# Fitting a minibinder to D-ribose pyranase

How does a small protein hold on to a surface that is greasy in some places and charged in others? This site on D-ribose pyranase, from Pseudomonadota, mixes aromatic rings, prolines and aliphatic side chains with several acidic and basic groups, much of it on loops. A binder has to cover the nonpolar parts without stranding polar groups away from water.

The target sequence is: MKRSGILNQQLSEAVASMGHGQIMMIVDAGFPIPRDAWRVDLAIGANLPTLEQLYALIAPELIVEKVMFAAEVKEHNKPLYASLTKWFDERDFAPVTYEDTVGPLAQQAKVIVRSGALDPWGNIALVAGVDYHAYFTDPAVSVPDKFRSLMERTPFKPGAGHE

The starting design, an 84-residue minibinder, is: GGSAFANGGYFDPVDAKAYIKVQMNFFEFLAENPDATAEEIRAEYEIQKEELEELAEEYGFDPDVALAYLELFYDYYKDLAEAR

Here is the predicted structure of the unmutated complex.
Amino acid sequence: MKRSGILNQQLSEAVASMGHGQIMMIVDAGFPIPRDAWRVDLAIGANLPTLEQLYALIAPELIVEKVMFAAEVKEHNKPLYASLTKWFDERDFAPVTYEDTVGPLAQQAKVIVRSGALDPWGNIALVAGVDYHAYFTDPAVSVPDKFRSLMERTPFKPGAGHE
Amino acid sequence: GGSAFANGGYFDPVDAKAYIKVQMNFFEFLAENPDATAEEIRAEYEIQKEELEELAEEYGFDPDVALAYLELFYDYYKDLAEAR
């Protein structure tokens, strides 16, 4: 038995599999998952698991460099937007059309995690990042200019809440 | 997925746009009407269902997956409204 974190075998494998730039989607209970997709289907019942329960399990375990979701969420599903800002860094948010979440992003995703969620626009795409600080701690290794601003950002702590 | 995607995950932008429009309209109704009665939610669902069925006939796609997705949200929010 794992001591802590994600206990589900399939979700643990999915998170461990993520390389830089690859996409994991976390989707609602009715999301039309492509037939040949790598799916982790965790939907047991209505809002079981919730989106936030999955965010709380995944965000501490996966480095994320971009979060894509339907632009409607910020103004039209404020509880969902609050959950996103709690678990993911708002500086990495890249709103897209709802059409992008159901179509192109679902086709590009390496893995799609189905929740029991019934939140309108409840589909997000996470782009896996890397630990730039771990890559550039050796002073003999120079930091390319394009990564310098990312390494200078105040670290984000998943689940710390809002200021 | 979806019925507009019935060809094994292929996404035709024309068919997908029609299907997505109906689902978007229902989501917008729910967001703009948090106090809607079950009857008001049902009325909106029937409008979007009829439009989806008309679009499916016009564009020649199978609406079943899209109808199931729309109905899933309808059933849940209708039941919530009835419980209030």

All structures and outcomes here are computed, and none has been checked by experiment. Each step makes one substitution in the binder and compares it with the parent sequence, the best design up to that point. The starting design has no reliably predicted position on the target.

## Step 1: F73Y

What does an added hydroxyl do in helix 3? F73Y turns phenylalanine into tyrosine, at a position with no dependable contacts because the parent's placement is uncertain.

Result: The substitution is predicted to impair binding. The variant's placement is also uncertain, so the contacts offer no explanation. F73 stays.

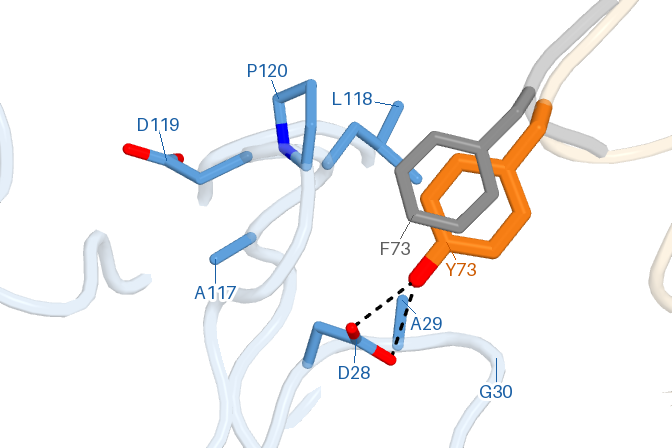
Binder F73Y near target D28, G30 and L118, with the old side chain gray, the new one orange and target residues blue. The close-ups each come from a single predicted structure, whose polar contacts are dashed; the discussion ignores those that don't recur across predictions.

## Step 2: L30S

How does a small polar residue fare in helix 1? L30S replaces a leucine whose target partners, if any, cannot be assigned.

Result: Predicted binding is weaker, and there is still no settled pose. Serine favors helices less than leucine does and offers less nonpolar surface, so the cost may lie within the binder itself. L30 is kept.

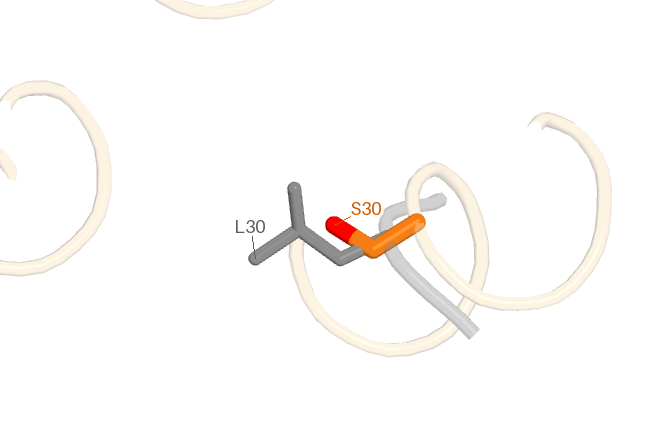
Binder L30S, with the old binder laid onto the new pose and no target residue close enough to draw.

## Step 3: M24H

What happens when a flexible side chain becomes a polar ring? M24H alters helix 1, where the methionine has no trustworthy contacts.

Result: The substitution is predicted to improve binding, and the binder now takes a defined position. H24 lies against target E72, Y98 and W121 and forms a hydrogen bond to W121. Histidine probably suits this mixed pocket because it offers both a flat face and hydrogen-bonding nitrogens. M24H joins the parent sequence.

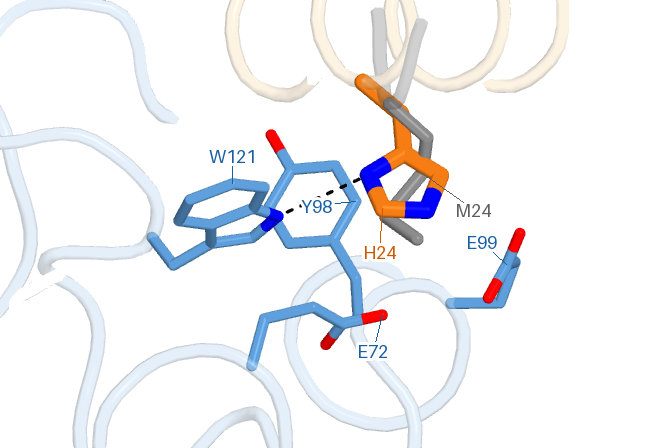
Binder M24H with target E72, Y98, E99 and W121.

## Step 4: F73E

Can a charge stand in for the ring at position 73? In the current parent, F73 rests against target D28 and L118. F73E puts a carboxylate there.

Result: The predicted effect is strongly negative, and the defined pose is lost. Glutamate would cover L118 poorly and bring a negative charge toward D28, both plausible reasons. The parent is unchanged.

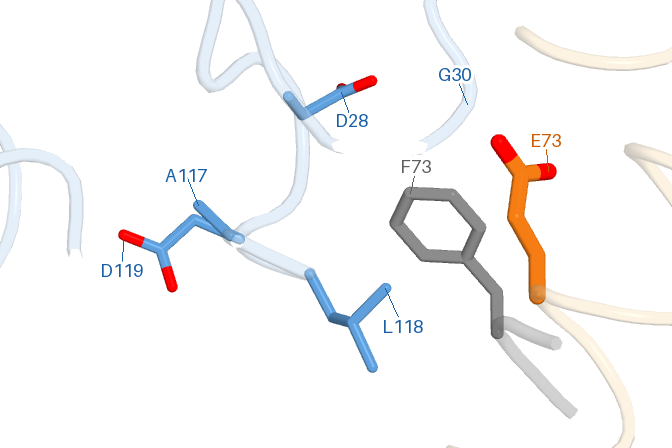
Binder F73E with target D28, G30, A117, L118 and D119.

## Step 5: F73Y

How does tyrosine behave here with H24 present? F73Y keeps the ring that touches target D28 and L118 and adds a hydroxyl at its tip.

Result: It is predicted to be harmful, and the binder's position becomes uncertain. Taken with glutamate, this suggests a snug spot that prefers a wholly nonpolar side chain. F73 remains.

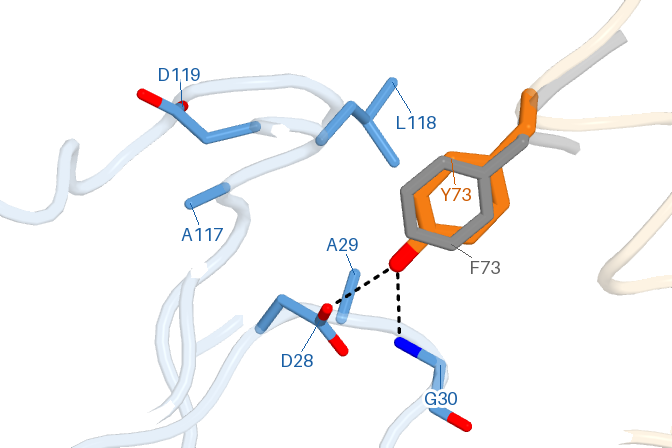
Binder F73Y with target D28, A29, G30 and L118 among the residues drawn.

## Step 6: Y76S

Can serine's hydroxyl do the job of tyrosine's? Y76S shortens a helix 3 residue that hydrogen-bonds to target N47 and leans on L118.

Result: Predicted binding weakens, with no reliable pose left. Serine is probably too short to reach N47, and it has no ring to cover L118. Y76 is retained.

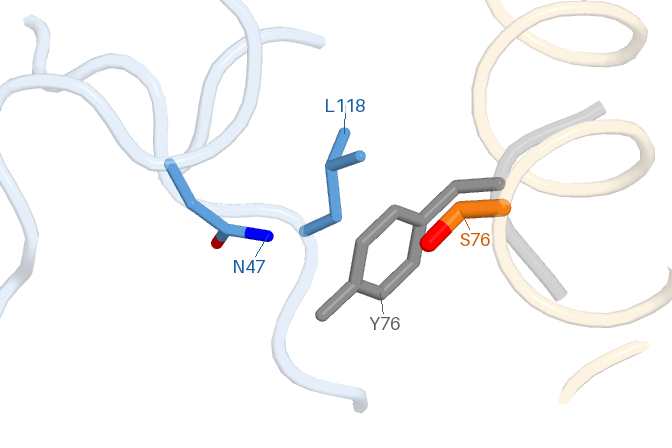
Binder Y76S with target N47 and L118.

## Step 7: E28P

What follows from swapping an acid for proline? Binder E28, in helix 1, sits close to the like charge of target E72. E28P removes that charge.

Result: The substitution is predicted to impair binding severely, and the model no longer places the binder with confidence. Proline lacks the backbone NH needed for helical hydrogen bonding, so distortion of helix 1 likely outweighs any relief from repulsion. It is discarded.

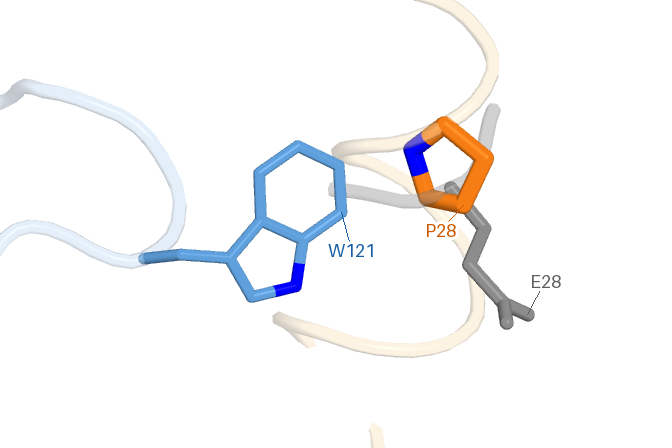
Binder E28P with target W121.

## Step 8: H24V

Would a compact hydrophobic residue serve at position 24? H24V replaces the histidine that meets target E72, Y98 and W121 and hydrogen-bonds to the last of these.

Result: Predicted binding is much weaker, and the docking becomes uncertain. Neither valine nor the original methionine gives a defined pose, which suggests that this pocket needs histidine's ring, its hydrogen bond, or both. H24 stays.

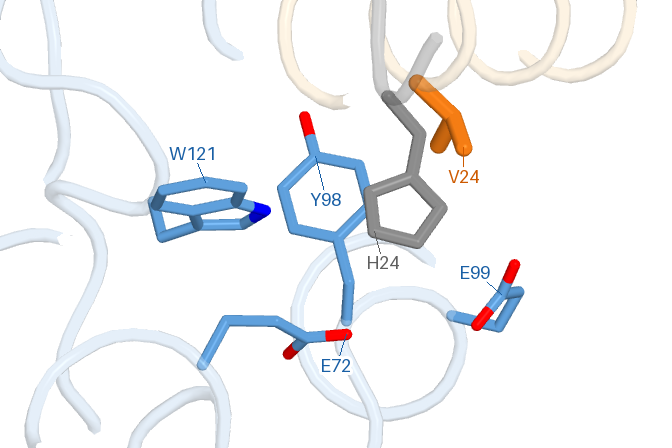
Binder H24V with target E72, Y98, E99 and W121.

## Step 9: F27L

Does position 27 care which hydrophobic residue it holds? F27, in helix 1, nestles against target Y98, P120 and W121. F27L makes it aliphatic.

Result: The change is predicted to be very harmful, leaving no dependable pose. All three target partners are rings, and leucine probably cannot match the broad, flat face that phenylalanine presents to them. F27 is kept.

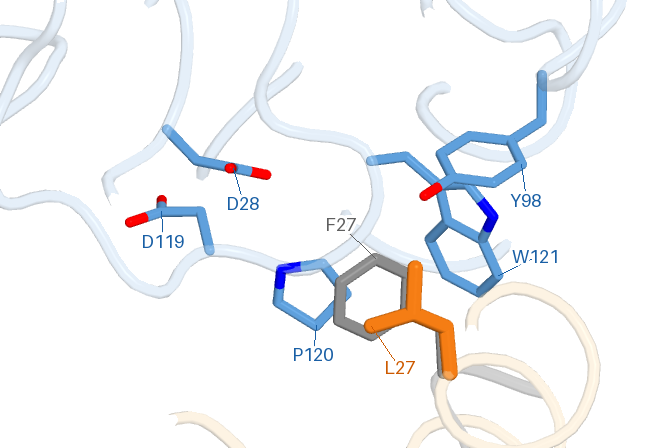
Binder F27L with target D28, Y98, D119, P120 and W121.

## Step 10: G9W

What does extra bulk do in the binder's N-terminal loop? G9 only grazes target F31, P32, I33 and R39. G9W installs the largest side chain.

Result: The substitution is predicted to be harmless, but no more than that. W9 makes a backbone hydrogen bond to target R39 while binder G8 loses its own. One bond seems simply to replace another, and the parent keeps G9.

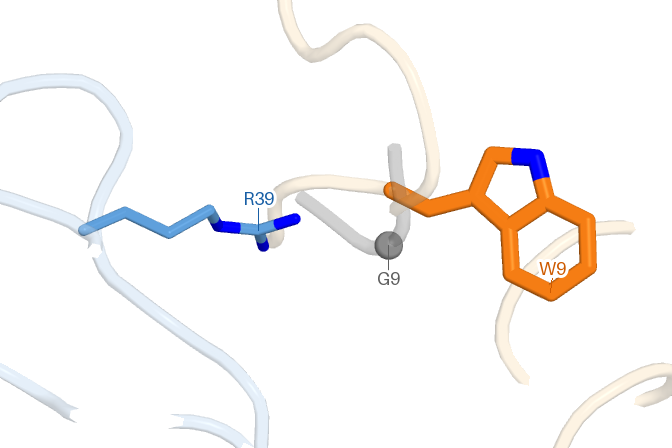
Binder G9W with target R39.

## Step 11: I20A

What comes of trimming a side chain in the interface? I20, in helix 1, presses against target Y98, E99 and V102. I20A reduces it to a methyl group.

Result: The predicted effect is strongly positive. A20 still touches Y98 and V102, though not E99. Binder Q23 now meets Y98, and binder F11 gains a backbone-to-backbone hydrogen bond with target I33. The branched isoleucine may have been keeping the binder from seating fully, and alanine also favors a helix. I20A is carried forward.

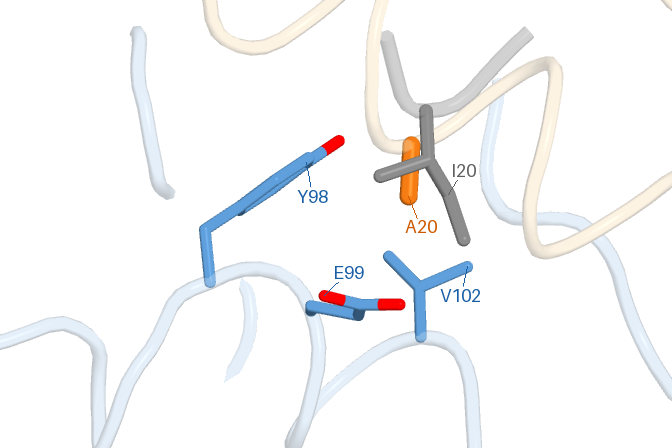
Binder I20A with target Y98, E99 and V102.

## Step 12: F27L

Does A20 change what position 27 accepts? F27L again replaces the ring lying against target Y98, P120 and W121.

Result: Predicted binding is far weaker. L27 touches the same three residues, but the pose shifts. Binder Y19 and V65 reach target V102 and P32, respectively, and H24 gains a hydrogen bond to E72. Meanwhile the binder's loop loses its G8 bond to R39, its Y10 contact with R35 and its F11 bond to I33. A poorer fit at position 27 apparently unsettles distant contacts, so F27 remains.

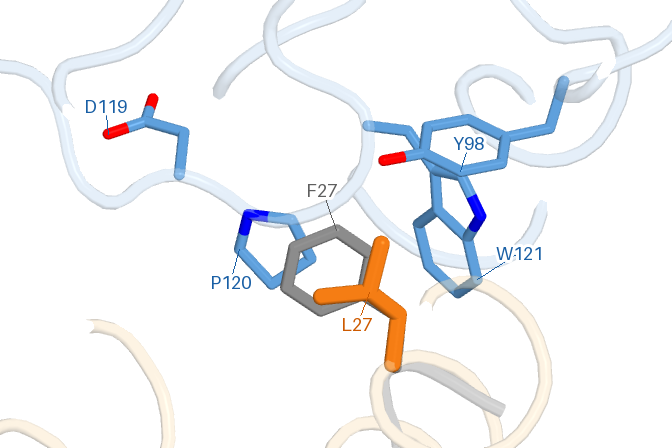
Binder F27L with target Y98, D119, P120 and W121.

## Step 13: E28V

How does valine compare with the acid at position 28? E28V replaces the glutamate that sits near negatively charged target E72.

Result: The substitution is predicted to be helpful. V28 makes contact with target W121, and binder K17 now lies against E99. Valine likely removes the repulsion and adds nonpolar contact while keeping the backbone NH that proline lacks. E28V enters the parent sequence.

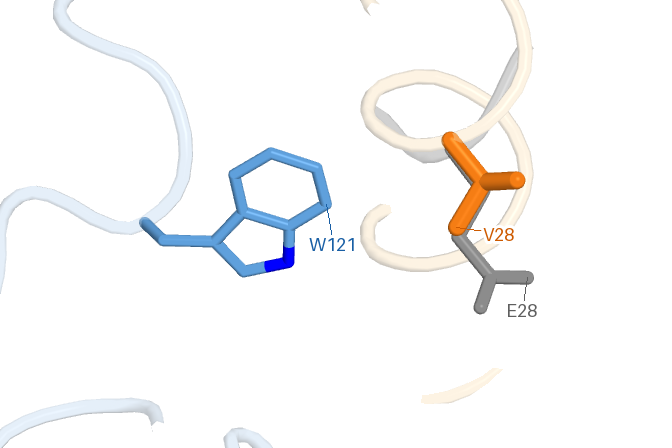
Binder E28V with target W121.

## Step 14: F27M

Can a flexible chain take the place of phenylalanine? F27M puts methionine where the ring meets target Y98, P120 and W121.

Result: It is predicted to impair binding greatly. M27 keeps all three partners, and binder A20 and L72 even gain contacts with target E99 and A29, respectively. As with leucine, touching the same residues is not enough, which points to aromatic shape as the requirement. The parent keeps F27.

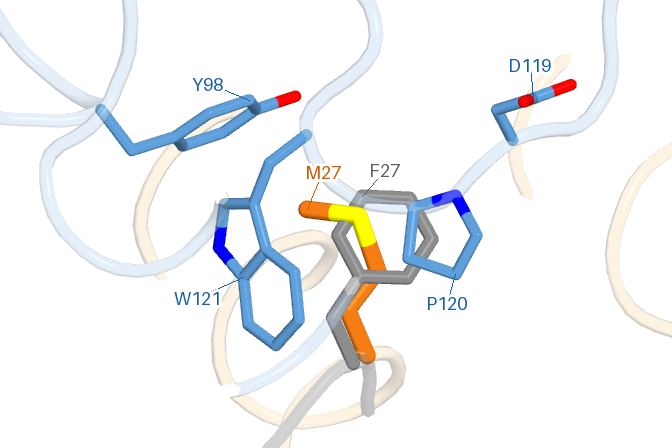
Binder F27M with target Y98, D119, P120 and W121.

## Step 15: F11E

What if a loop residue trades its ring for a charge? Binder F11 rests on target P32, and F11E makes it acidic.

Result: Predicted binding is essentially unchanged. E11 lies against target R35 and forms a salt bridge with it, while binder A20 picks up target E99 and binder L72 picks up A29. These gains may only offset the lost proline contact, since exposed salt bridges often add little. F11 stays.

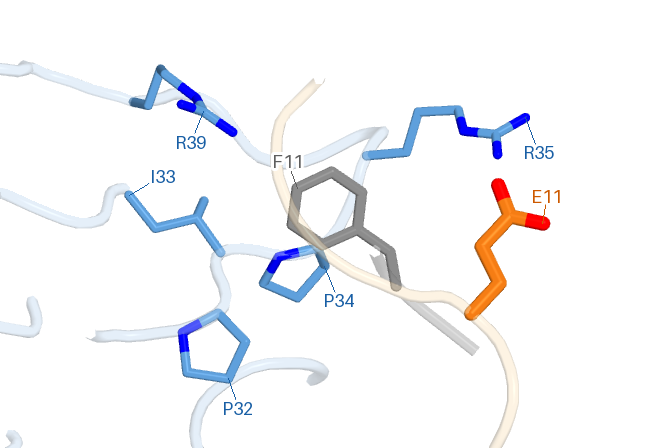
Binder F11E with target P32, I33, P34, R35 and R39.

## The final design

The best design comes from step 13 and carries M24H, I20A and E28V, all in helix 1. Its interface is confidently modelled, and its predicted binding is far stronger than that of the start.

Its sequence is: GGSAFANGGYFDPVDAKAYAKVQHNFFVFLAENPDATAEEIRAEYEIQKEELEELAEEYGFDPDVALAYLELFYDYYKDLAEAR

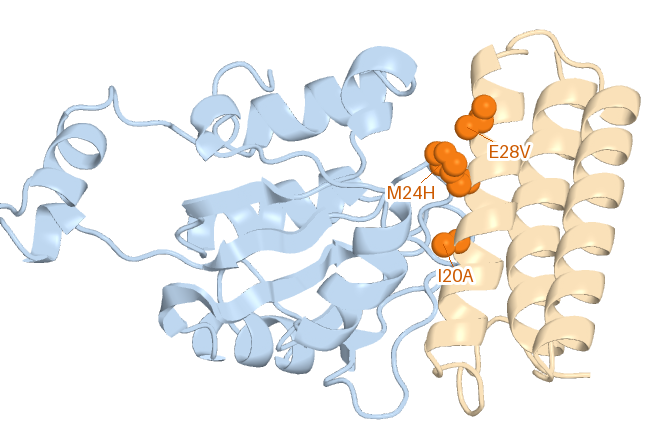
The final complex, with the target pale blue, the binder pale orange and the side chains that differ from the start as orange spheres.

## What this target wants

The predictions favor a helix laid against target Y98, P120 and W121. On the binder, that means phenylalanine at 27 for the cluster of rings, histidine at 24 to hydrogen-bond with W121, a small residue at 20 facing Y98 and V102, and an uncharged, nonpolar residue such as valine at 28.

Helix 3 covers a second patch around target L118. There the predictions favor phenylalanine at 73 and a tyrosine at 76 that reaches N47. Binder Y19, Y69 and Y77 add modelled contacts, though they are never varied. Loop positions 9 and 11 tolerate the substitutions tried, without predicted gain.

The models argue against aliphatic replacements at 24 or 27, polar groups at 73, serine at 30 or 76, branched bulk at 20, and either proline or an acid at 28.